The target is an archaeal protein containing a DUF424 domain, and the sequence used may cover only one domain of it. The site is formed mostly by β-strands, with adjoining loops, and faces a helical minibinder of 94 residues.

Target sequence: MWSEVTYKGQVRLADMYYSRSIQYQGSLMINICDAELIGSRIREGNLEVEISKDYFHERIGEEDAIALLRSCSIANLVGKRIVAKALEMRLASPHSVRYINGVPFLMLFKFVHTY

Starting binder: DDLALYKFFAPYGDKEIIKMQLEDIIDAFEIVLKILKKEKGKSEEEKEKKKKYLKEVKILAKILKQIKKKYKDDEEIQELVDEALELYDEIKKQ

Computed backbone of the complex, before any changes:
Amino acid sequence: MWSEVTYKGQVRLADMYYSRSIQYQGSLMINICDAELIGSRIREGNLEVEISKDYFHERIGEEDAIALLRSCSIANLVGKRIVAKALEMRLASPHSVRYINGVPFLMLFKFVHTY
Amino acid sequence: DDLALYKFFAPYGDKEIIKMQLEDIIDAFEIVLKILKKEKGKSEEEKEKKKKYLKEVKILAKILKQIKKKYKDDEEIQELVDEALELYDEIKKQ
Repeated sequence: MWSEVTYKGQVRLADMYYSRSIQYQGSLMINICDAELIGSRIREGNLEVEISKDYFHERIGEEDAIALLRSCSIANLVGKRIVAKALEMRLASPHSVRYINGVPFLMLFKFVHTY
Repeated sequence: DDLALYKFFAPYGDKEIIKMQLEDIIDAFEIVLKILKKEKGKSEEEKEKKKKYLKEVKILAKILKQIKKKYKDDEEIQELVDEALELYDEIKKQ
């Protein structure tokens, strides 16, 4: 029974994501990150990236994250779990994934996807 | 401008990440341009497909113009934005 008694957020974070979306002129643009990344600072060389709740605001479950991936036109994805999900759904090539200190980043342009 | 779409697109604020995202936009525009050059038909279906691409590309062009204004002192960002906007102009000509 690993649900709410796994208080360090391992269960909550591992199954959850943070997202922010905007609907603009009929196009859905989303940001989604793995929940465990929120508030972290990812650094490699002169790069430093903060995964801020300003841009990854709403906590969502996996079902909602998948629904957003299916409906979006443009997305910024951060983290092993959400990026793996996007690749499993064939929304992008693995060659489009960029890594910063081992953390995968992927930008989706679904309107150009051939599938 | 009242709506700062570039903040949503570039949520990380880091100039090197923004340059990577600009390269991804350039790649996406190149794909759109290749598709539109091959599909030169005038059928209603091909016209609707072009209309859909132009809608999405136009939204990204608005973001590009905002990035250009925000980062006007960064020569590499200016060059990447200008490259993407040239592709946008070519897409519009199709």

All structures and binding effects described here are predicted by computation, and none is measured. Each design mutates the best binder so far, termed the template, and is compared with it.

Design 1 carries F8→Y/Y12→I. In helix 1, F8 lies against target R20, S21, I22 and M29–N31, while loop residue Y12 contacts target V49, I51, F56, V78 and F105. Predicted affinity stands level with that of the template, which is retained. Y8 keeps R20, I22 and a backbone hydrogen bond to N31, and I12 keeps only V49. New contacts from binder F9 to target M29 and I74 may offset the losses.

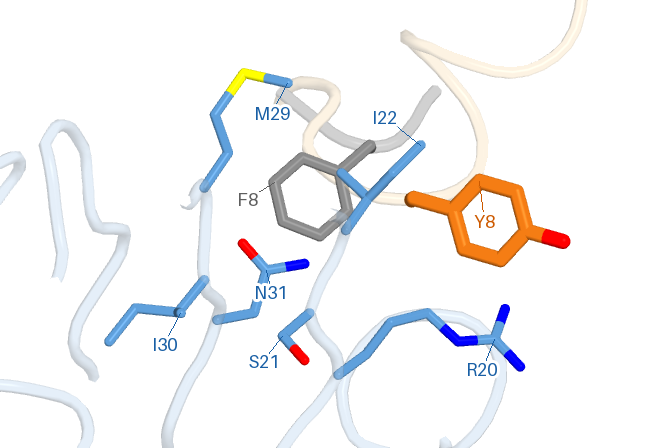
F8→Y near target R20, I22 and M29, with the old side chain in gray, the new one in orange and target residues in blue. Here and below, any dashes link polar atoms that lie close in one sampled model; a bond that most other predictions lack is treated as absent in the text.

Design 2 carries V32→L, at a helix 2 position touching target V112. The mutation is predicted to help binding, and this design becomes the template. L32 meets target F111 instead, as does binder A28, while binder E56 loses its contacts with target S27 and F111. The longer side chain probably gives the aromatic ring better nonpolar cover.

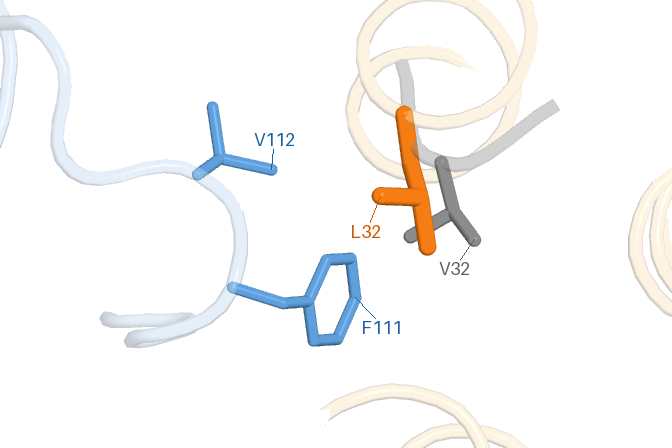
V32→L beside target F111 and V112.

Design 3 carries I31→Y/L32→F, replacing the helix 2 residues that touch target V112 and F111, respectively. The change does not appreciably alter predicted affinity and is not kept. Both rings retain those partners, and binder Y53 gains target K110, so extra bulk seems tolerated without benefit.

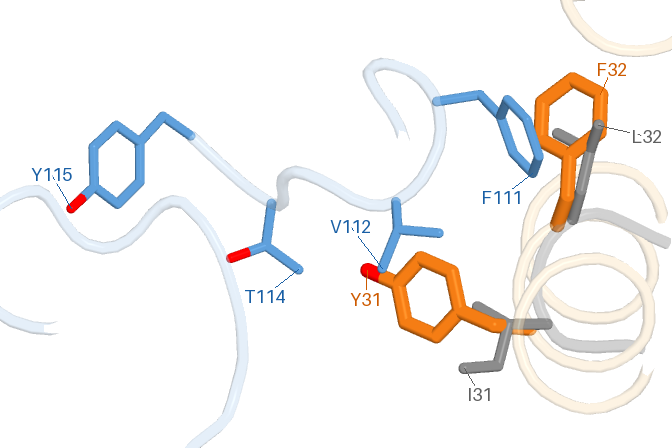
I31→Y/L32→F with target F111, V112, T114 and Y115.

Design 4 carries E16→Y in helix 2, where the glutamate only grazes target L47. Computed affinity falls below that of the template, and E16 is retained. Y16 rests against L47, but binder I17 loses that contact and binder F8 loses target S21. The ring may displace existing packing rather than add to it.

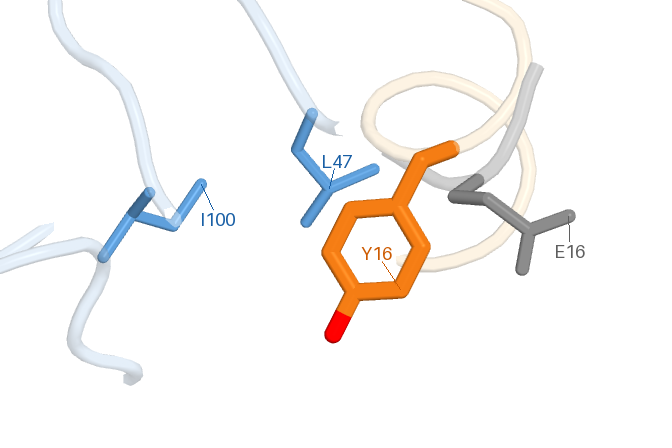
E16→Y near target L47 and I100.

Design 5 carries F8→N/S43→T. F8 covers the target strands around I22 and M29, whereas S43, in a loop, has no persistent partner. The pair is predicted neither to help nor to hurt binding, and is set aside. N8 touches I22, keeps the backbone bond to N31 and adds a hydrogen bond to the M29 backbone, while T43 stays unengaged. Polar bonding may compensate for the missing ring.

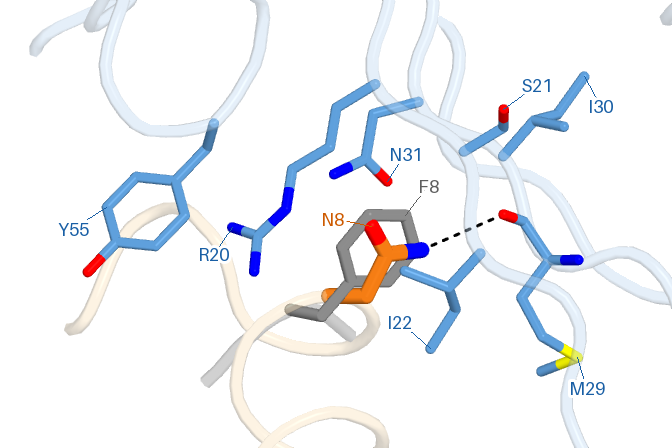
F8→N among target R20, I22, M29 and N31.

Design 6 carries F8→L alone, replacing the ring that spans target R20–I22 and M29–N31. This decreases the binder's predicted affinity, so the template stands. L8 retains R20, I22, M29 and the N31 backbone bond, but not the packing against S21, I30 and N31. Leucine perhaps fits less well while offering no polar group in return.

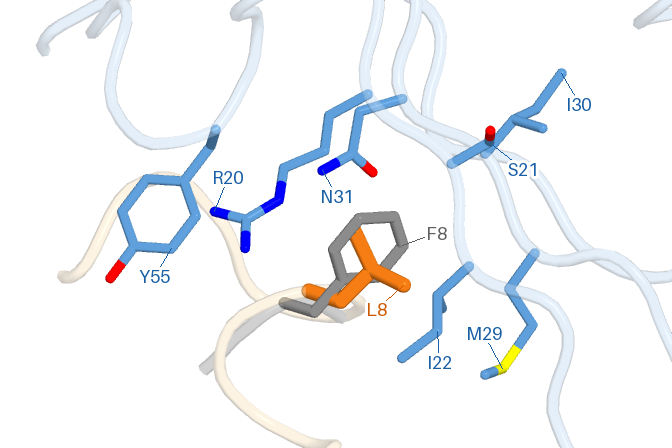
F8→L among target R20, I22, M29 and N31.

Design 7 carries F8→M/Y12→H, altering both the ring beside target I22 and the tyrosine in the hydrophobic patch around target V49 and F56. Modelled affinity is below that of the template, and neither mutation is kept. M8 preserves most phenylalanine contacts, but H12 leaves the patch for target Y55, and binder F9 loses its backbone bond to target N76. The rearranged loop is a plausible cause, although this pair alone cannot establish it.

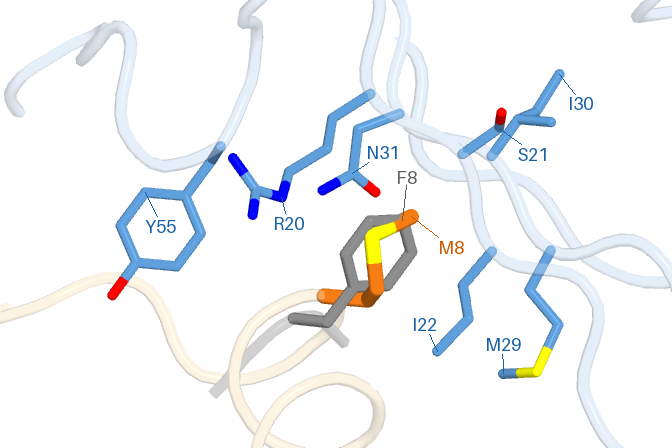
F8→M near target R20, I22, M29 and Y55.

Design 8 carries F8→Y/M20→Y. F8 occupies the strand surface around target I22, and M20, in helix 2, lies against target R98. The combination neither helps nor hurts computed binding and is not adopted. Y8 again packs only with R20 and I22, while Y20 contacts target L47 and R98 and bonds to R98 through the backbone. A gain at one position may balance a loss at the other.

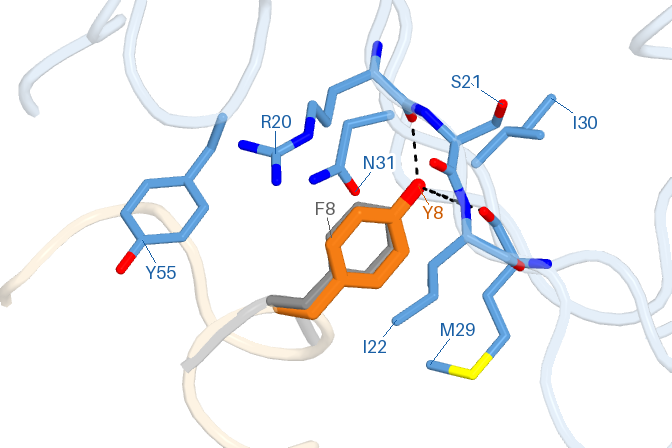
F8→Y among target R20, S21, I22 and M29.

Design 9 carries F8→M alone, again replacing the ring on target R20–I22 and M29–N31. Predicted affinity is essentially unaltered, and the template is kept. The flexible M8 covers much the same surface and forms backbone bonds to target N31 and N76. By comparison, Y12→H is the likely liability in design 7.

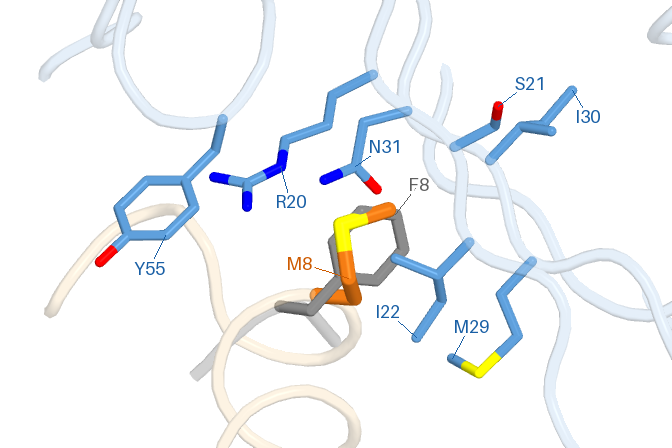
F8→M among target R20, S21, I22, M29 and I30.

Design 10 carries K7→I in helix 1, where the lysine brushes target Y55. Expected affinity drops below that of the template, so K7 stays. I7 contacts target I22, while binder F8 loses R20, S21 and I22 and meets target M107. The new side chain apparently competes with its neighbour for the same surface.

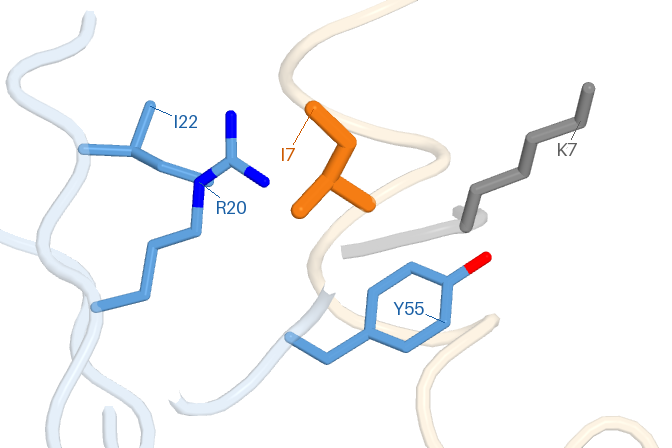
K7→I near target R20, I22 and Y55.

Design 11 carries F8→Q/E56→I. F8 lies across the strands bearing target R20 and M29, and E56, in helix 3, touches and hydrogen-bonds to target S73. The pair is predicted to help binding and becomes the template. Q8 hydrogen-bonds to R20 and to the R20 and M29 backbones, still packs with R20, I22 and M29, and makes backbone bonds to target N31 and N76. I56 contacts target S73, I74, K110 and F111. An amide suits exposed strand backbone and isoleucine suits the nonpolar surface of I74 and F111, but neither mutation can be credited separately.

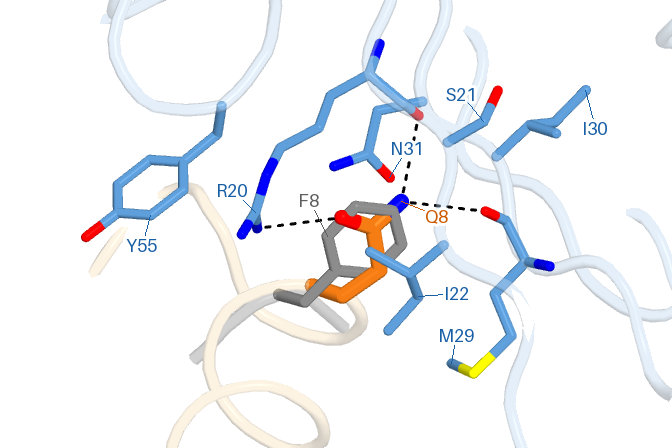
F8→Q among target R20, I22, M29 and N31.

Design 12 carries I59→V, shortening a helix 3 side chain that lies against target Y24. The change leaves predicted affinity about the same and is not carried forward. V59 still reaches Y24, suggesting that the extra carbon contributes little.

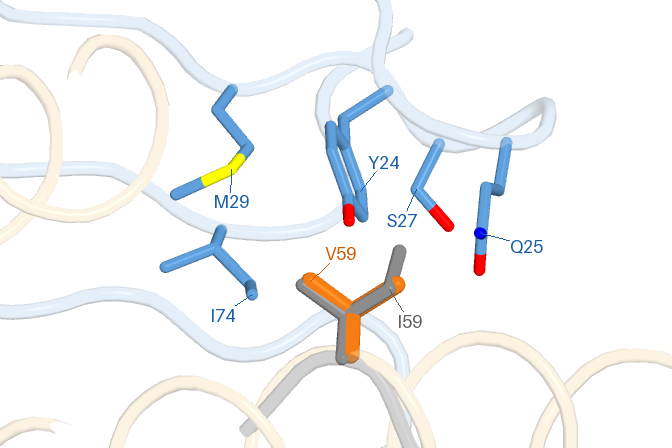
I59→V near target Y24, S27, M29 and I74.

Design 13 carries D14→N/K62→M. Loop residue D14 hydrogen-bonds to the backbone of target E48, and K62, in helix 3, both touches and bonds to target Y24. Computed affinity stands level with that of the template, which remains in place. N14 preserves the E48 bond, and M62 keeps only the nonpolar contact with Y24. Neither charge appears essential.

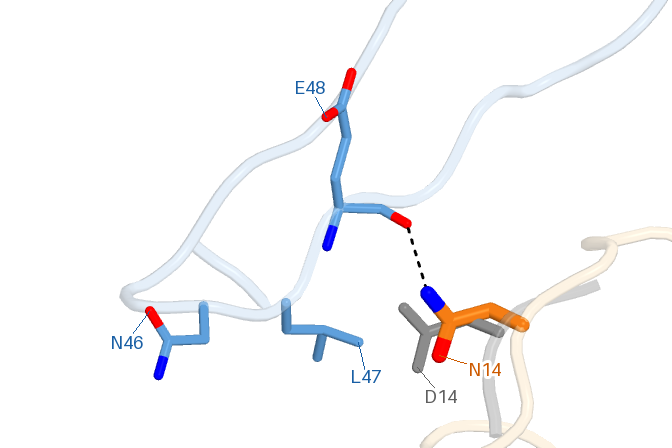
D14→N beside target N46, L47 and E48.

Design 14 carries E23→Y/L32→F in helix 2, where E23 forms a salt bridge with target R98 and L32 contacts target F111. The mutations have no clear effect on predicted binding and are dropped. Y23 scarcely reaches R98, F32 stays on F111, and the bond from binder D14 to target E48 is lost. Binder D24 also pairs with R98, which may make E23 dispensable.

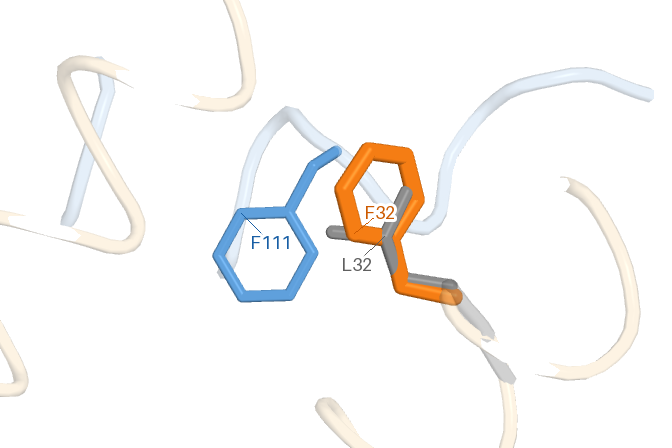
L32→F beside target F111.

Design 15 carries K58→R, at a helix 3 position with no lasting target contact. Modelled affinity is effectively unchanged, and K58 is retained. R58 likewise finds no partner, consistent with a conservative exchange outside the interface.

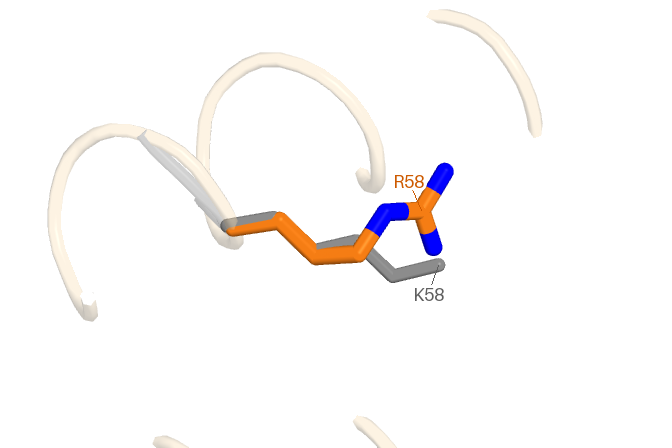
K58→R, with no target residue close enough to be drawn.

Design 16 carries D14→S, replacing the aspartate bonded to the backbone of target E48. Predicted affinity stands level with that of the template, which is kept. S14 only skims target L47 and E48, so the hydrogen bond seems to matter little.

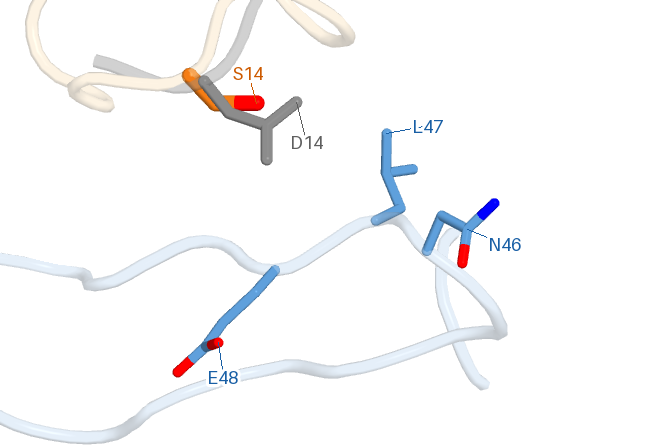
D14→S beside target N46, L47 and E48.

The best binder overall is design 11, which carries F8→Q/V32→L/E56→I. Its predicted binding is far better than that of the starting binder, and its interface is modelled with confidence.

Final binder: DDLALYKQFAPYGDKEIIKMQLEDIIDAFEILLKILKKEKGKSEEEKEKKKKYLKIVKILAKILKQIKKKYKDDEEIQELVDEALELYDEIKKQ

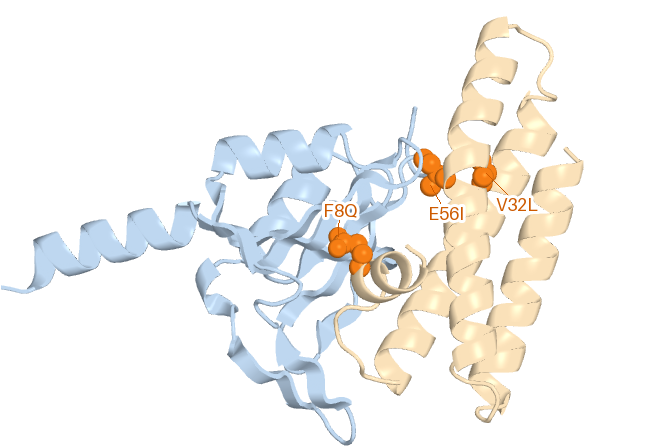
The final complex, with the target in pale blue, the binder in pale orange and side chains that differ from the start as orange spheres.

The predictions favor nonpolar cover around target I74, F109 and F111, supplied by binder I25, A28, F29, L32, Y53, I56, V57 and L60. At position 32, leucine is preferred to valine, and phenylalanine shows no further gain in the pairs tried. At binder position 8, the favored choice is glutamine bonding to the target strands at R20 and M29, taken together with isoleucine at 56. Methionine matches phenylalanine at position 8, while tyrosine and asparagine appear tolerated in combination.

The best model also keeps binder Y12 in the target patch around V49 and F56, although isoleucine there is tolerated alongside Y8. Binder F9 and Q21 bond to target N76, and binder D24 pairs with target R98, but these residues are untested. Binder positions 14, 23, 58, 59 and 62 accept the substitutions tried. The predictions disfavor leucine at 8, probably histidine at 12, and isoleucine at 7 or tyrosine at 16, both of which gain a contact at a neighbour's expense.